Tuning a minibinder against a WxL domain-containing protein

Our target is a WxL domain-containing protein from Cytophagales.

Here is its sequence: MKNVIKLRMLAAVALVSFAFTSKAFAQLPTDNENVYVSLELQGVLDLTLVTNPNLDFVFSTIPQYQNGITKTNATELRVEATVAWDLAVNAETATWENFETYSSAGSTAVLSDIIGVRAIDAAGNSLIDGGGVANTYFNLTGTDQLPIIGDVTGTVDAGDAPGAPGSYLTSPDTHQFRIDYRLSPGLDTYTAGYYGINLIYTLAEDL

And here is the minibinder we start from: SSDEDDRRIEEAARRVAEFRRRAERLGIGRRIDPLVQLLAQFLEGVYETGDSERLEWYEDYLERKERALDRAE

Predicted starting complex, target first:
Amino acid sequence: MKNVIKLRMLAAVALVSFAFTSKAFAQLPTDNENVYVSLELQGVLDLTLVTNPNLDFVFSTIPQYQNGITKTNATELRVEATVAWDLAVNAETATWENFETYSSAGSTAVLSDIIGVRAIDAAGNSLIDGGGVANTYFNLTGTDQLPIIGDVTGTVDAGDAPGAPGSYLTSPDTHQFRIDYRLSPGLDTYTAGYYGINLIYTLAEDL
Amino acid sequence: SSDEDDRRIEEAARRVAEFRRRAERLGIGRRIDPLVQLLAQFLEGVYETGDSERLEWYEDYLERKERALDRAE
Repeated sequence: MKNVIKLRMLAAVALVSFAFTSKAFAQLPTDNENVYVSLELQGVLDLTLVTNPNLDFVFSTIPQYQNGITKTNATELRVEATVAWDLAVNAETATWENFETYSSAGSTAVLSDIIGVRAIDAAGNSLIDGGGVANTYFNLTGTDQLPIIGDVTGTVDAGDAPGAPGSYLTSPDTHQFRIDYRLSPGLDTYTAGYYGINLIYTLAEDL
Repeated sequence: SSDEDDRRIEEAARRVAEFRRRAERLGIGRRIDPLVQLLAQFLEGVYETGDSERLEWYEDYLERKERALDRAE
């Protein structure tokens, strides 16, 4: 009888202690304060020229005048972006600046349109696909912008954020592009000399 | 023909103007001003050259931008 009474008392004390602690937690005041937090994730576009900014063409043979000169992989660009983008190119001026002439014959008004461009992905595929003709060079016009990377044919838009949004760190090869150049044949109508022009590459946010 | 190309260029110009109006209605007009400028300048290059291949490229490019805008609506 004493052991049964002691066991029931121990059980009763445990129940009261448990109920007391439960009530104490339920009776404690909660005190809450709210902090409003806002986050702005801005679009970021970053274009880096990886290669030498200077590019020269020398026409010194009849076959070069007859055929033009092509330079492959002459410019390499890296894009880091958190939004979709297109890349465009334009000449800074509609005509080349003439620094020196070697002849009195011909015109010194060399047009920007002698410059053909195309963009190439890391696998060697053209990213410009005008009118269904892959690997086509497209000549500049005046100072007008020409889109060269962005919406291309195929299942992947090079200007879209691949995989994780905009991350060069996760997909660097899909965000580094090669530009090929071609100067037009038939430049013998221009005065022999030394000329220069600047090209401008511009990122535009895409939808 | 060059007359047909001129009509296509005029239609493309109207589509660019409508693209801008649609973007303004969505409240993104300022954000995509560089893209609209690119659409206009690319079309100017098409007009200046009279190149039918460049016109076909432009029309495909514009259609893709219009589809992207459709998805934003």

Every structure and every effect on binding we discuss is computed by a prediction model, and none is measured.

We begin with p.Glu48Arg, and relative to the parent, meaning our best design so far, predicted binding deteriorates sharply. Glu48, on the binder's second helix, sits close to the target's Asp144. Two negative charges should repel, so you might expect arginine to help. Yet the model can no longer place the binder reliably, and the contacts don't tell us why. We keep the glutamate.

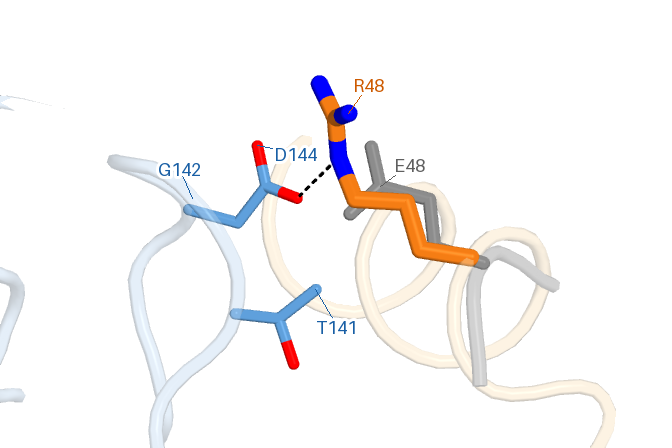
Here is p.Glu48Arg near the target's Thr141, Gly142 and Asp144, with the old side chain gray, the new one orange and target residues blue. These views use one predicted model apiece and draw its polar contacts as dashes; the text follows the consensus of the predictions, so the two can differ.

Following p.Leu69Arg, the complex is predicted to be far less stable. Leu69, on the binder's third helix, rests against the target's Leu207, and with arginine there, no convincing binding mode emerges. A long, charged side chain is probably a poor partner for that leucine, so the parent stays.

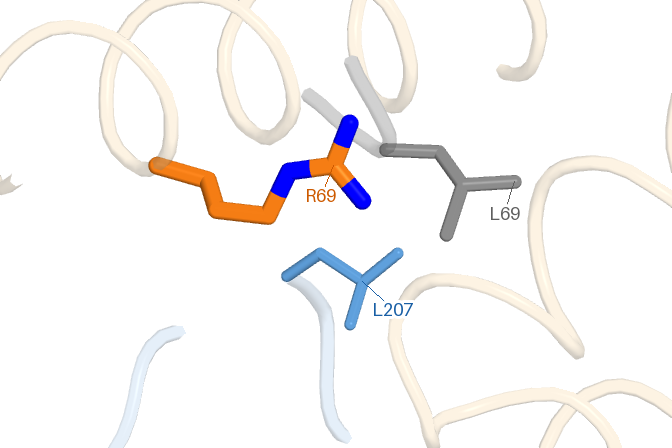
We see p.Leu69Arg overlaid on the parent's pose, beside the target's Leu207.

By the model's reckoning, p.Phe42Arg + p.Glu44Leu + p.Lys65Leu is a much weaker binder than the parent. On the parent's second helix, Phe42 lies against the target's Leu146 and Pro147, and Glu44 touches its Asp144. From the third helix, Lys65 forms salt bridges with the target's Asp86, Asp151 and Asp206. The mutant has no dependable placement. Putting charge on a nonpolar patch could hurt, as could depriving an acidic cluster of its partner, but we can't separate the effects.

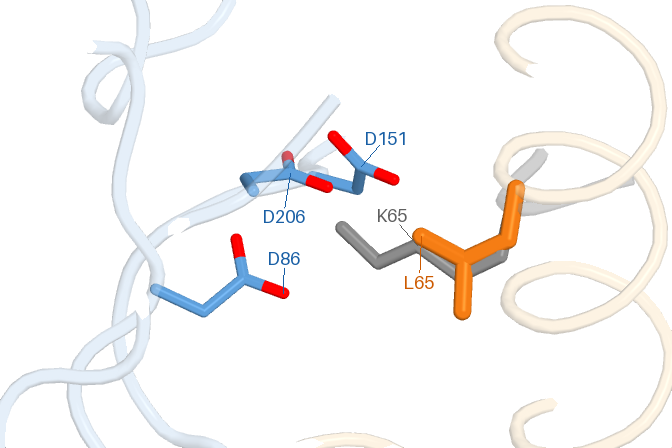
This is p.Lys65Leu in the parent's pose, among the target's Asp86, Asp151 and Asp206.

Now the change is p.Glu56Thr, and the predicted hold on the target is about the same. Neither side chain keeps up a contact from this third-helix position, which may be why it tolerates the swap. The binder's neighboring Trp57 loses touch with the target's Pro147, at no evident cost. We stay with the parent.

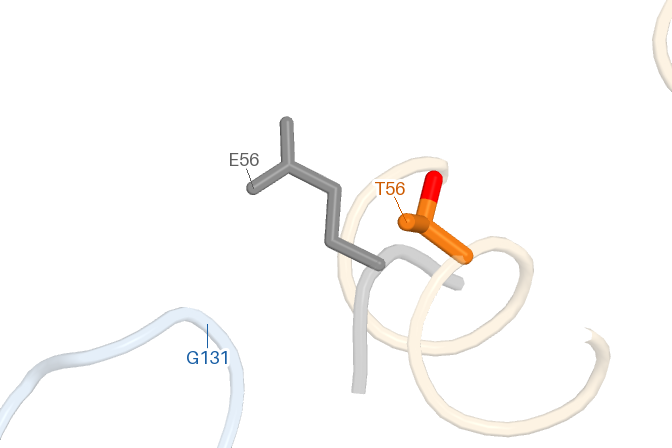
The mutation p.Glu56Thr appears with the target's Gly131.

As for binding, p.Leu38His + p.Arg54Leu + p.Trp57Ile is predicted to be severely impaired. The parent's Leu38, on the second helix, nestles against the target's Ala88, Gln145 and Pro147. On the third, Arg54 hydrogen-bonds to the target's backbone at Asn139, and Trp57 spreads across its Ile128, Gly130, Phe138, Leu146 and Pro147. The mutant's position is uncertain. Added polarity, a lost hydrogen-bond donor and a missing aromatic ring could each contribute.

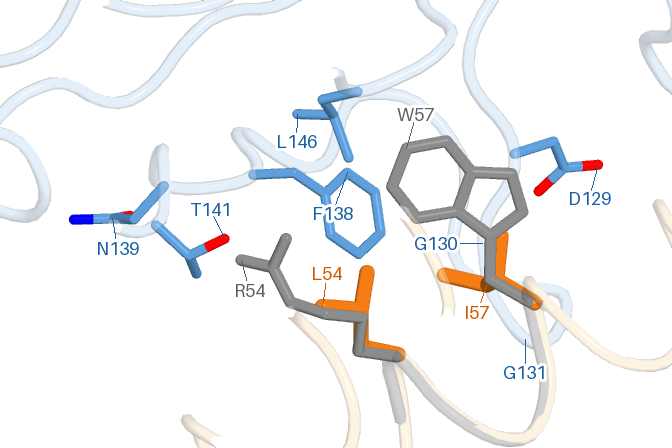
Here p.Trp57Ile and p.Arg54Leu are superimposed on the parent's pose, near the target's Gly130, Phe138, Asn139 and Leu146.

Next comes p.Arg31Tyr + p.Arg54Asp + p.Arg64Lys, and against the parent, computed binding deteriorates greatly. The binder gives up Arg31, whose salt bridge joins the second helix to the target's Glu205, and Arg54, with its backbone hydrogen bond. Its third-helix Arg64, which touches the target's Asp151, becomes a lysine of the same charge. We get no trustworthy complex, though losing positive charge against so acidic a surface is a plausible cause.

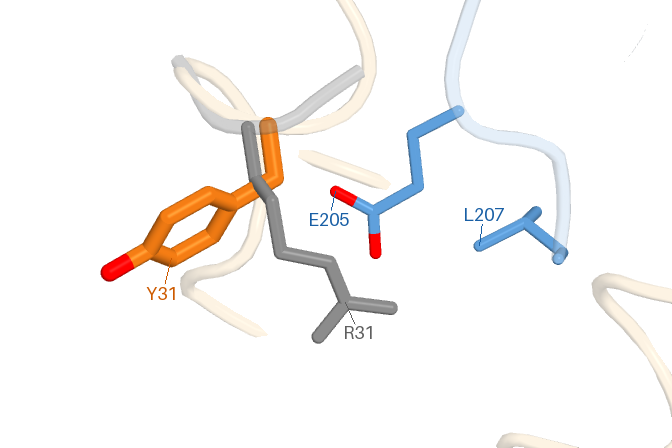
We see p.Arg31Tyr in the parent's pose, with the target's Glu205 and Leu207.

Following p.Phe42Arg + p.Trp57Arg + p.Ala72Arg, the modelled complex is much less stable. Ala72, near the end of the binder's third helix, has no lasting contact, but the binder's Phe42 and Trp57 both cover the target's Leu146 and Pro147. The model can't settle on an arrangement, perhaps because arginines replace those rings poorly on a hydrophobic surface.

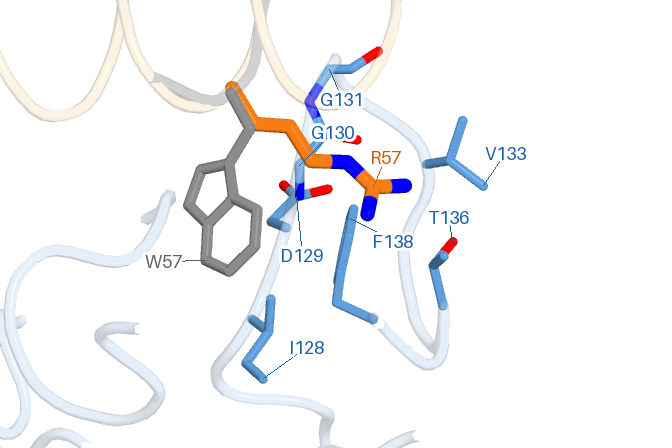
This overlay on the parent's pose shows p.Trp57Arg near the target's Ile128, Gly130 and Phe138.

The model reckons p.Pro34Gly + p.Phe42Arg + p.Lys65Leu a far weaker binder than the parent. Pro34, early in the binder's second helix, touches the target's Ala204, and glycine has no side chain to offer. The other two mutations again remove an aromatic ring and the lysine's salt bridges, and again no clear fit results. That pair is a reasonable suspect, though we haven't seen either alone.

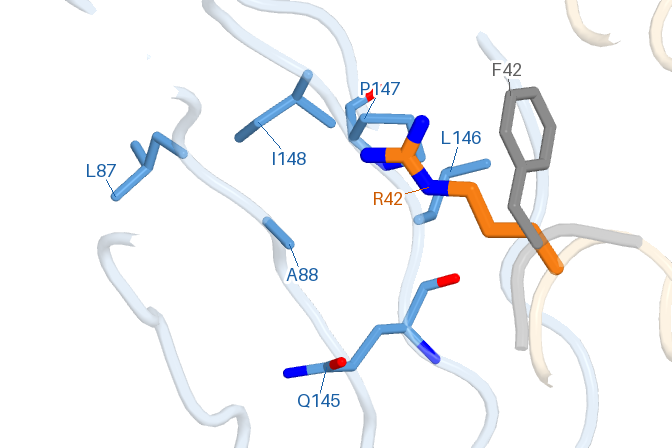
Here is p.Phe42Arg, set in the parent's pose by the target's Ala88, Leu146 and Pro147.

The change now is p.Leu38Ile, and the predicted hold is tighter. Isoleucine meets the same target residues as leucine, Ala88, Gln145 and Pro147, while the binder's Pro34 loses contact with the target's Ala204. So the contacts alone don't explain the gain. Perhaps a side chain that branches closer to the backbone fits this spot more snugly. This mutant becomes the parent.

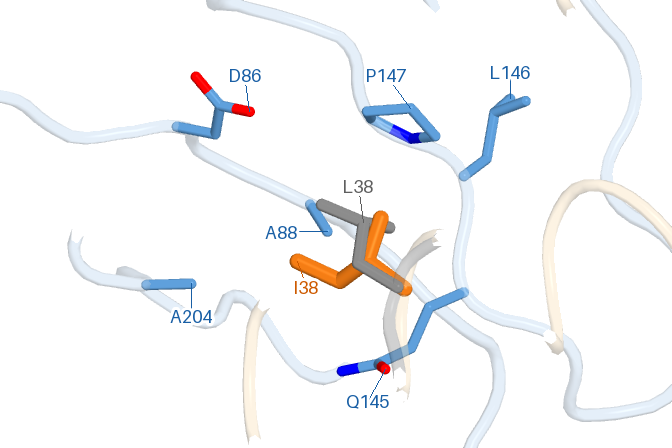
The mutation p.Leu38Ile is shown with the target's Ala88, Gln145, Pro147 and Ala204.

In binding terms, p.Leu69Tyr is predicted to be heavily impaired. Tyrosine still lies against the target's Leu207, just as leucine does, so no lost contact accounts for it. Taken with the arginine result, this suggests that the position dislikes larger, more polar side chains. We keep Leu69.

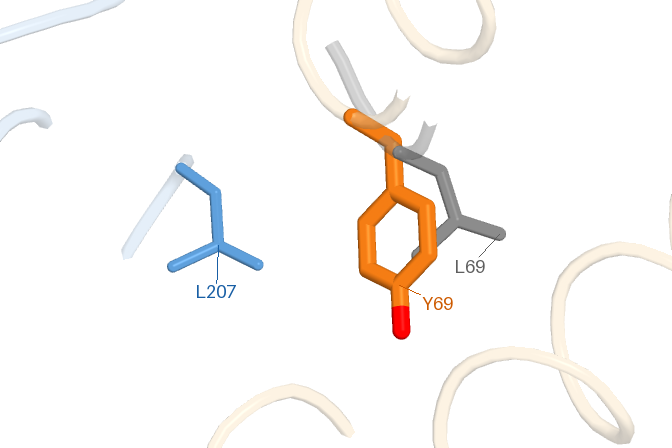
We see p.Leu69Tyr next to the target's Leu207.

We turn to p.Arg54Trp + p.Lys65Leu + p.Leu69Ala, where predicted binding deteriorates steeply from the parent's. All three sit on the binder's third helix, and they replace the partners of the target's Asn139 backbone, its aspartate cluster and its Leu207. The model offers no reliable structure for the complex, so we can only infer that this helix loses its grip.

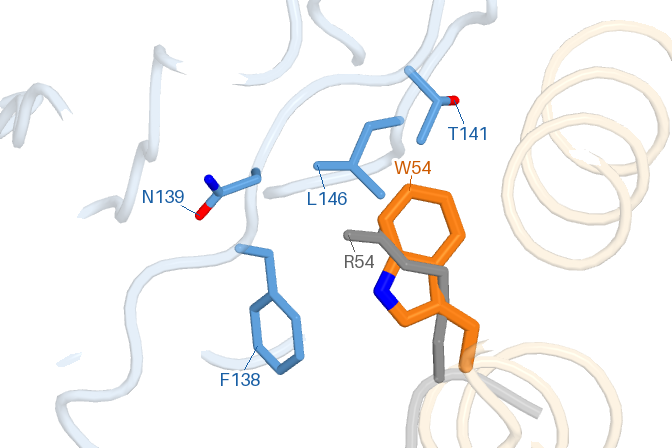
This is p.Arg54Trp overlaid on the parent's pose, near the target's Phe138, Asn139 and Thr141.

Following p.Gln41His + p.Glu44Lys + p.Trp57Val, the complex is expected to be less stable. On the binder's second helix, His41 does what glutamine does, touching the target's Asp144 and Gln145 and hydrogen-bonding to the latter's backbone. Lys44 gains a salt bridge to that Asp144, and the binder's Gln37 gains a hydrogen bond to Gln145. But Val57 reaches only the target's Gly130 and Phe138. It loses Leu146, Pro147 and Asp129, whose backbone accepts a hydrogen bond from tryptophan in this parent. Those losses probably outweigh the gains, and we carry nothing forward.

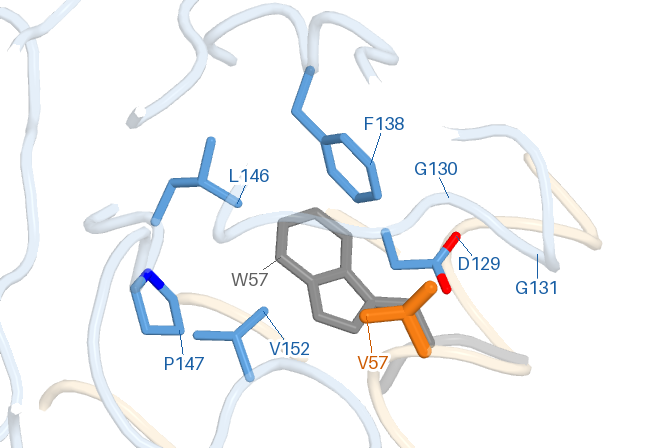
Here p.Trp57Val appears among the target's Asp129, Gly130, Phe138, Leu146 and Pro147.

By the model's estimate, p.Ile38Pro + p.Glu48Arg + p.Glu53Asp binds much more weakly than the parent. Proline may distort the binder's second helix just where Ile38 meets the target, and Arg48 is already costly alone in the starting design. Glu53, on the third helix, only grazes the target's Val133, Thr136 and Phe138. With the mutant's placement unresolved, we can't divide the blame.

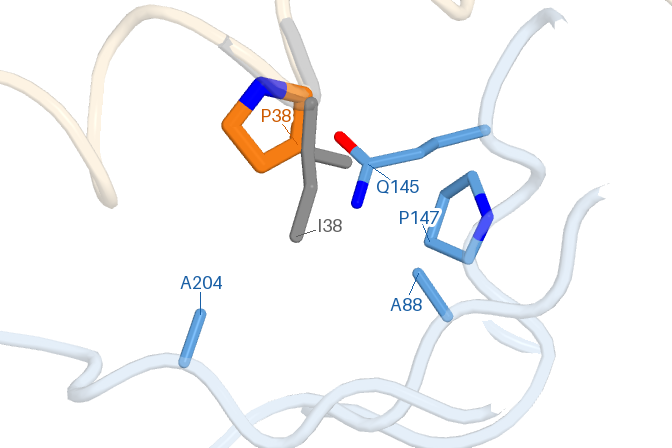
We see p.Ile38Pro in the parent's pose, facing the target's Ala88, Gln145 and Pro147.

Change the parent by p.Asp60Ser, and the computed hold is neither noticeably tighter nor looser. Neither residue engages the target consistently from this third-helix site. Elsewhere, the binder's Thr49 picks up a contact with the target's Thr141, without apparent benefit. The parent stands.

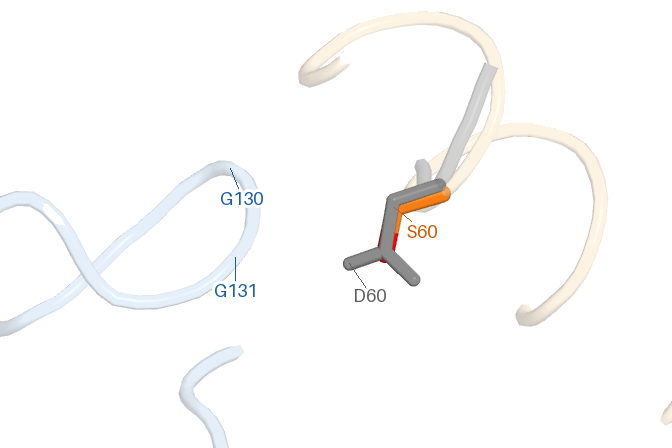
The mutation p.Asp60Ser is drawn with the target's Gly130 and Gly131.

Binding-wise, p.Ile32Tyr is predicted to be essentially unchanged. Ile32, on the binder's second helix, touches the target's Leu207, and tyrosine extends that to Glu205. The binder's Leu35 also reaches Leu207, and its Arg64 forms a salt bridge with the target's Asp151. So extra contacts need not mean a better prediction, and we leave the parent as it is.

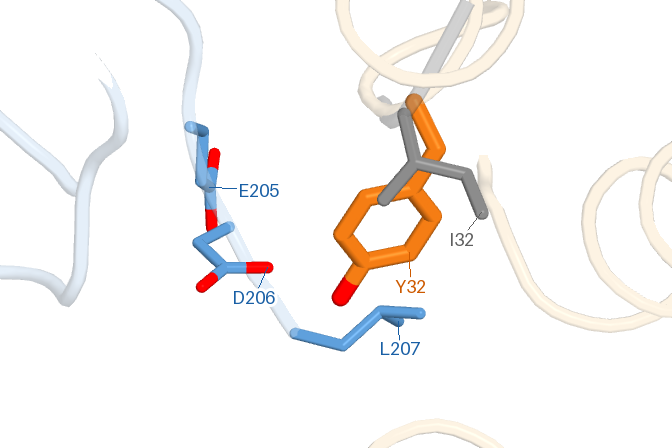
Here is p.Ile32Tyr beside the target's Glu205, Asp206 and Leu207.

Now consider p.Asp60Arg, where modelled binding stays about level with the parent's. Aspartate has no regular partner here, and arginine merely brushes the target's Gly130, while the binder's Glu48 and Thr49 come against the target's Thr141. Negative, neutral and positive side chains fare alike, suggesting that this position is peripheral. We keep Asp60.

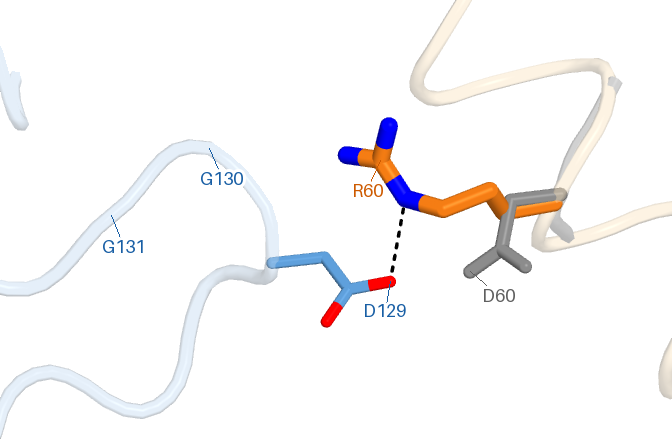
This view shows p.Asp60Arg with the target's Asp129, Gly130 and Gly131.

Following p.Ala23Leu + p.Ile32Tyr + p.Glu44Arg, the complex is predicted to be more stable. Leu23, on the binder's first helix, just reaches the target's Leu207, where alanine has no steady contact. Tyr32 keeps Leu207 and adds the target's Glu205 and Asp206. Arg44 replaces a negative charge beside the target's Asp144 with a salt bridge, and the binder's Gln37 again hydrogen-bonds to the target's Gln145. The charge reversal is an appealing explanation, since tyrosine alone makes little difference, but this mutant doesn't isolate it. All three mutations pass into the new parent.

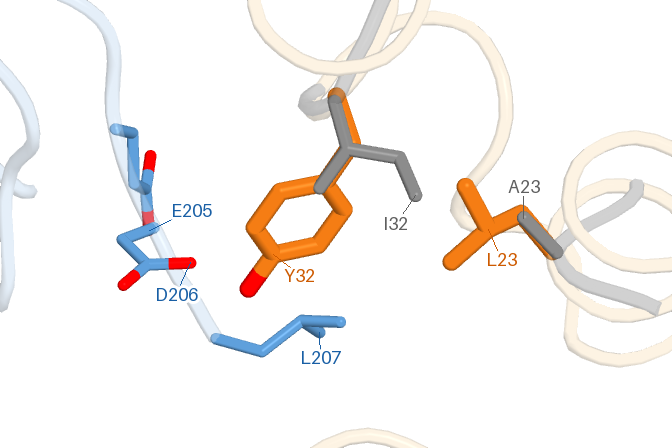
We see p.Ile32Tyr and p.Ala23Leu with the target's Glu205, Asp206 and Leu207.

By the model's reckoning, p.Phe19Gly + p.Ile38Ser + p.Arg44Tyr is a far weaker binder than that parent. Glycine removes a first-helix ring that rests on the target's Leu207, and may loosen the helix too. Serine puts a small polar group in place of the binder's Ile38, and tyrosine cannot keep the salt bridge to the target's Asp144. Any of these could explain why no credible complex emerges, and the parent stays.

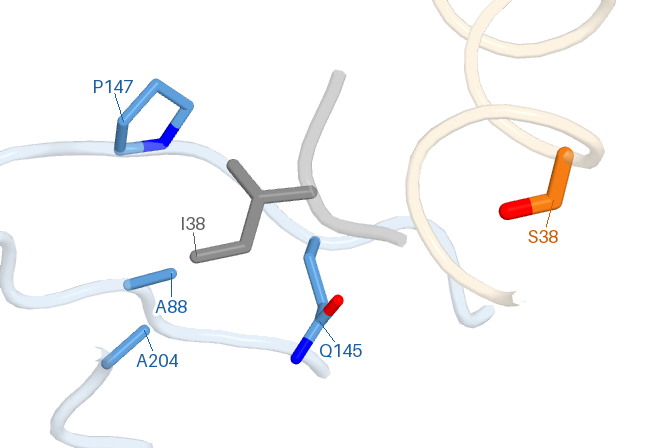
Here p.Ile38Ser is superimposed on the parent's pose, by the target's Ala88, Gln145 and Pro147.

Our best design, then, is p.Ala23Leu + p.Ile32Tyr + p.Leu38Ile + p.Glu44Arg. It is predicted to bind far better than the starting design, and the model is confident of its interface.

Here is its sequence: SSDEDDRRIEEAARRVAEFRRRLERLGIGRRYDPLVQILAQFLRGVYETGDSERLEWYEDYLERKERALDRAE

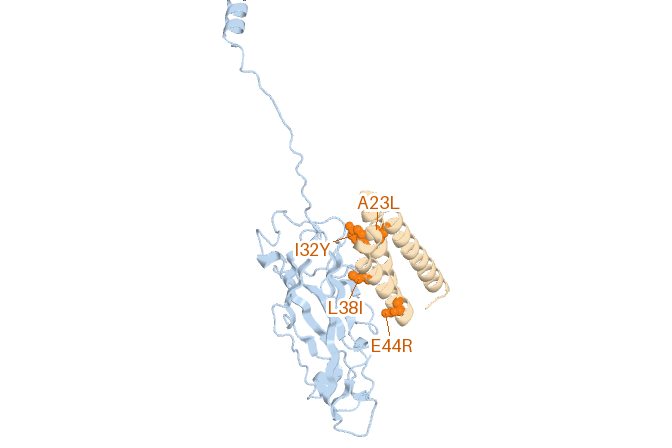
The whole final complex shows the target in pale blue and the binder in pale orange, with the mutated side chains as orange spheres.

So what does this target want? The predictions favor a hydrophobic center, with the binder's Ile38, Phe42 and Trp57 covering the region around the target's Ala88, Phe138, Leu146 and Pro147. Isoleucine does better than leucine at 38, while the case for large aromatics at 42 and 57 rests on combined mutations. A second patch gathers the binder's Phe19, Tyr32, Ala68 and Leu69 around the target's Leu207.

Around these patches, the predictions favor positive side chains facing the target's acids: Arg31 for Glu205, Arg44 for Asp144, and Lys65 for Asp86, Asp151 and Asp206. The binder's Gln37, Gln41, Arg54, Tyr61 and Arg64 add hydrogen bonds, while its positions 56 and 60 tolerate the substitutions we have seen.

The predictions argue against arginine or tyrosine at binder position 69 and, less directly, against shrinking or charging the central aromatics, removing Lys65, or putting proline or a polar residue at 38. They also favor keeping Glu48 over arginine, however inviting the target's nearby aspartate looks.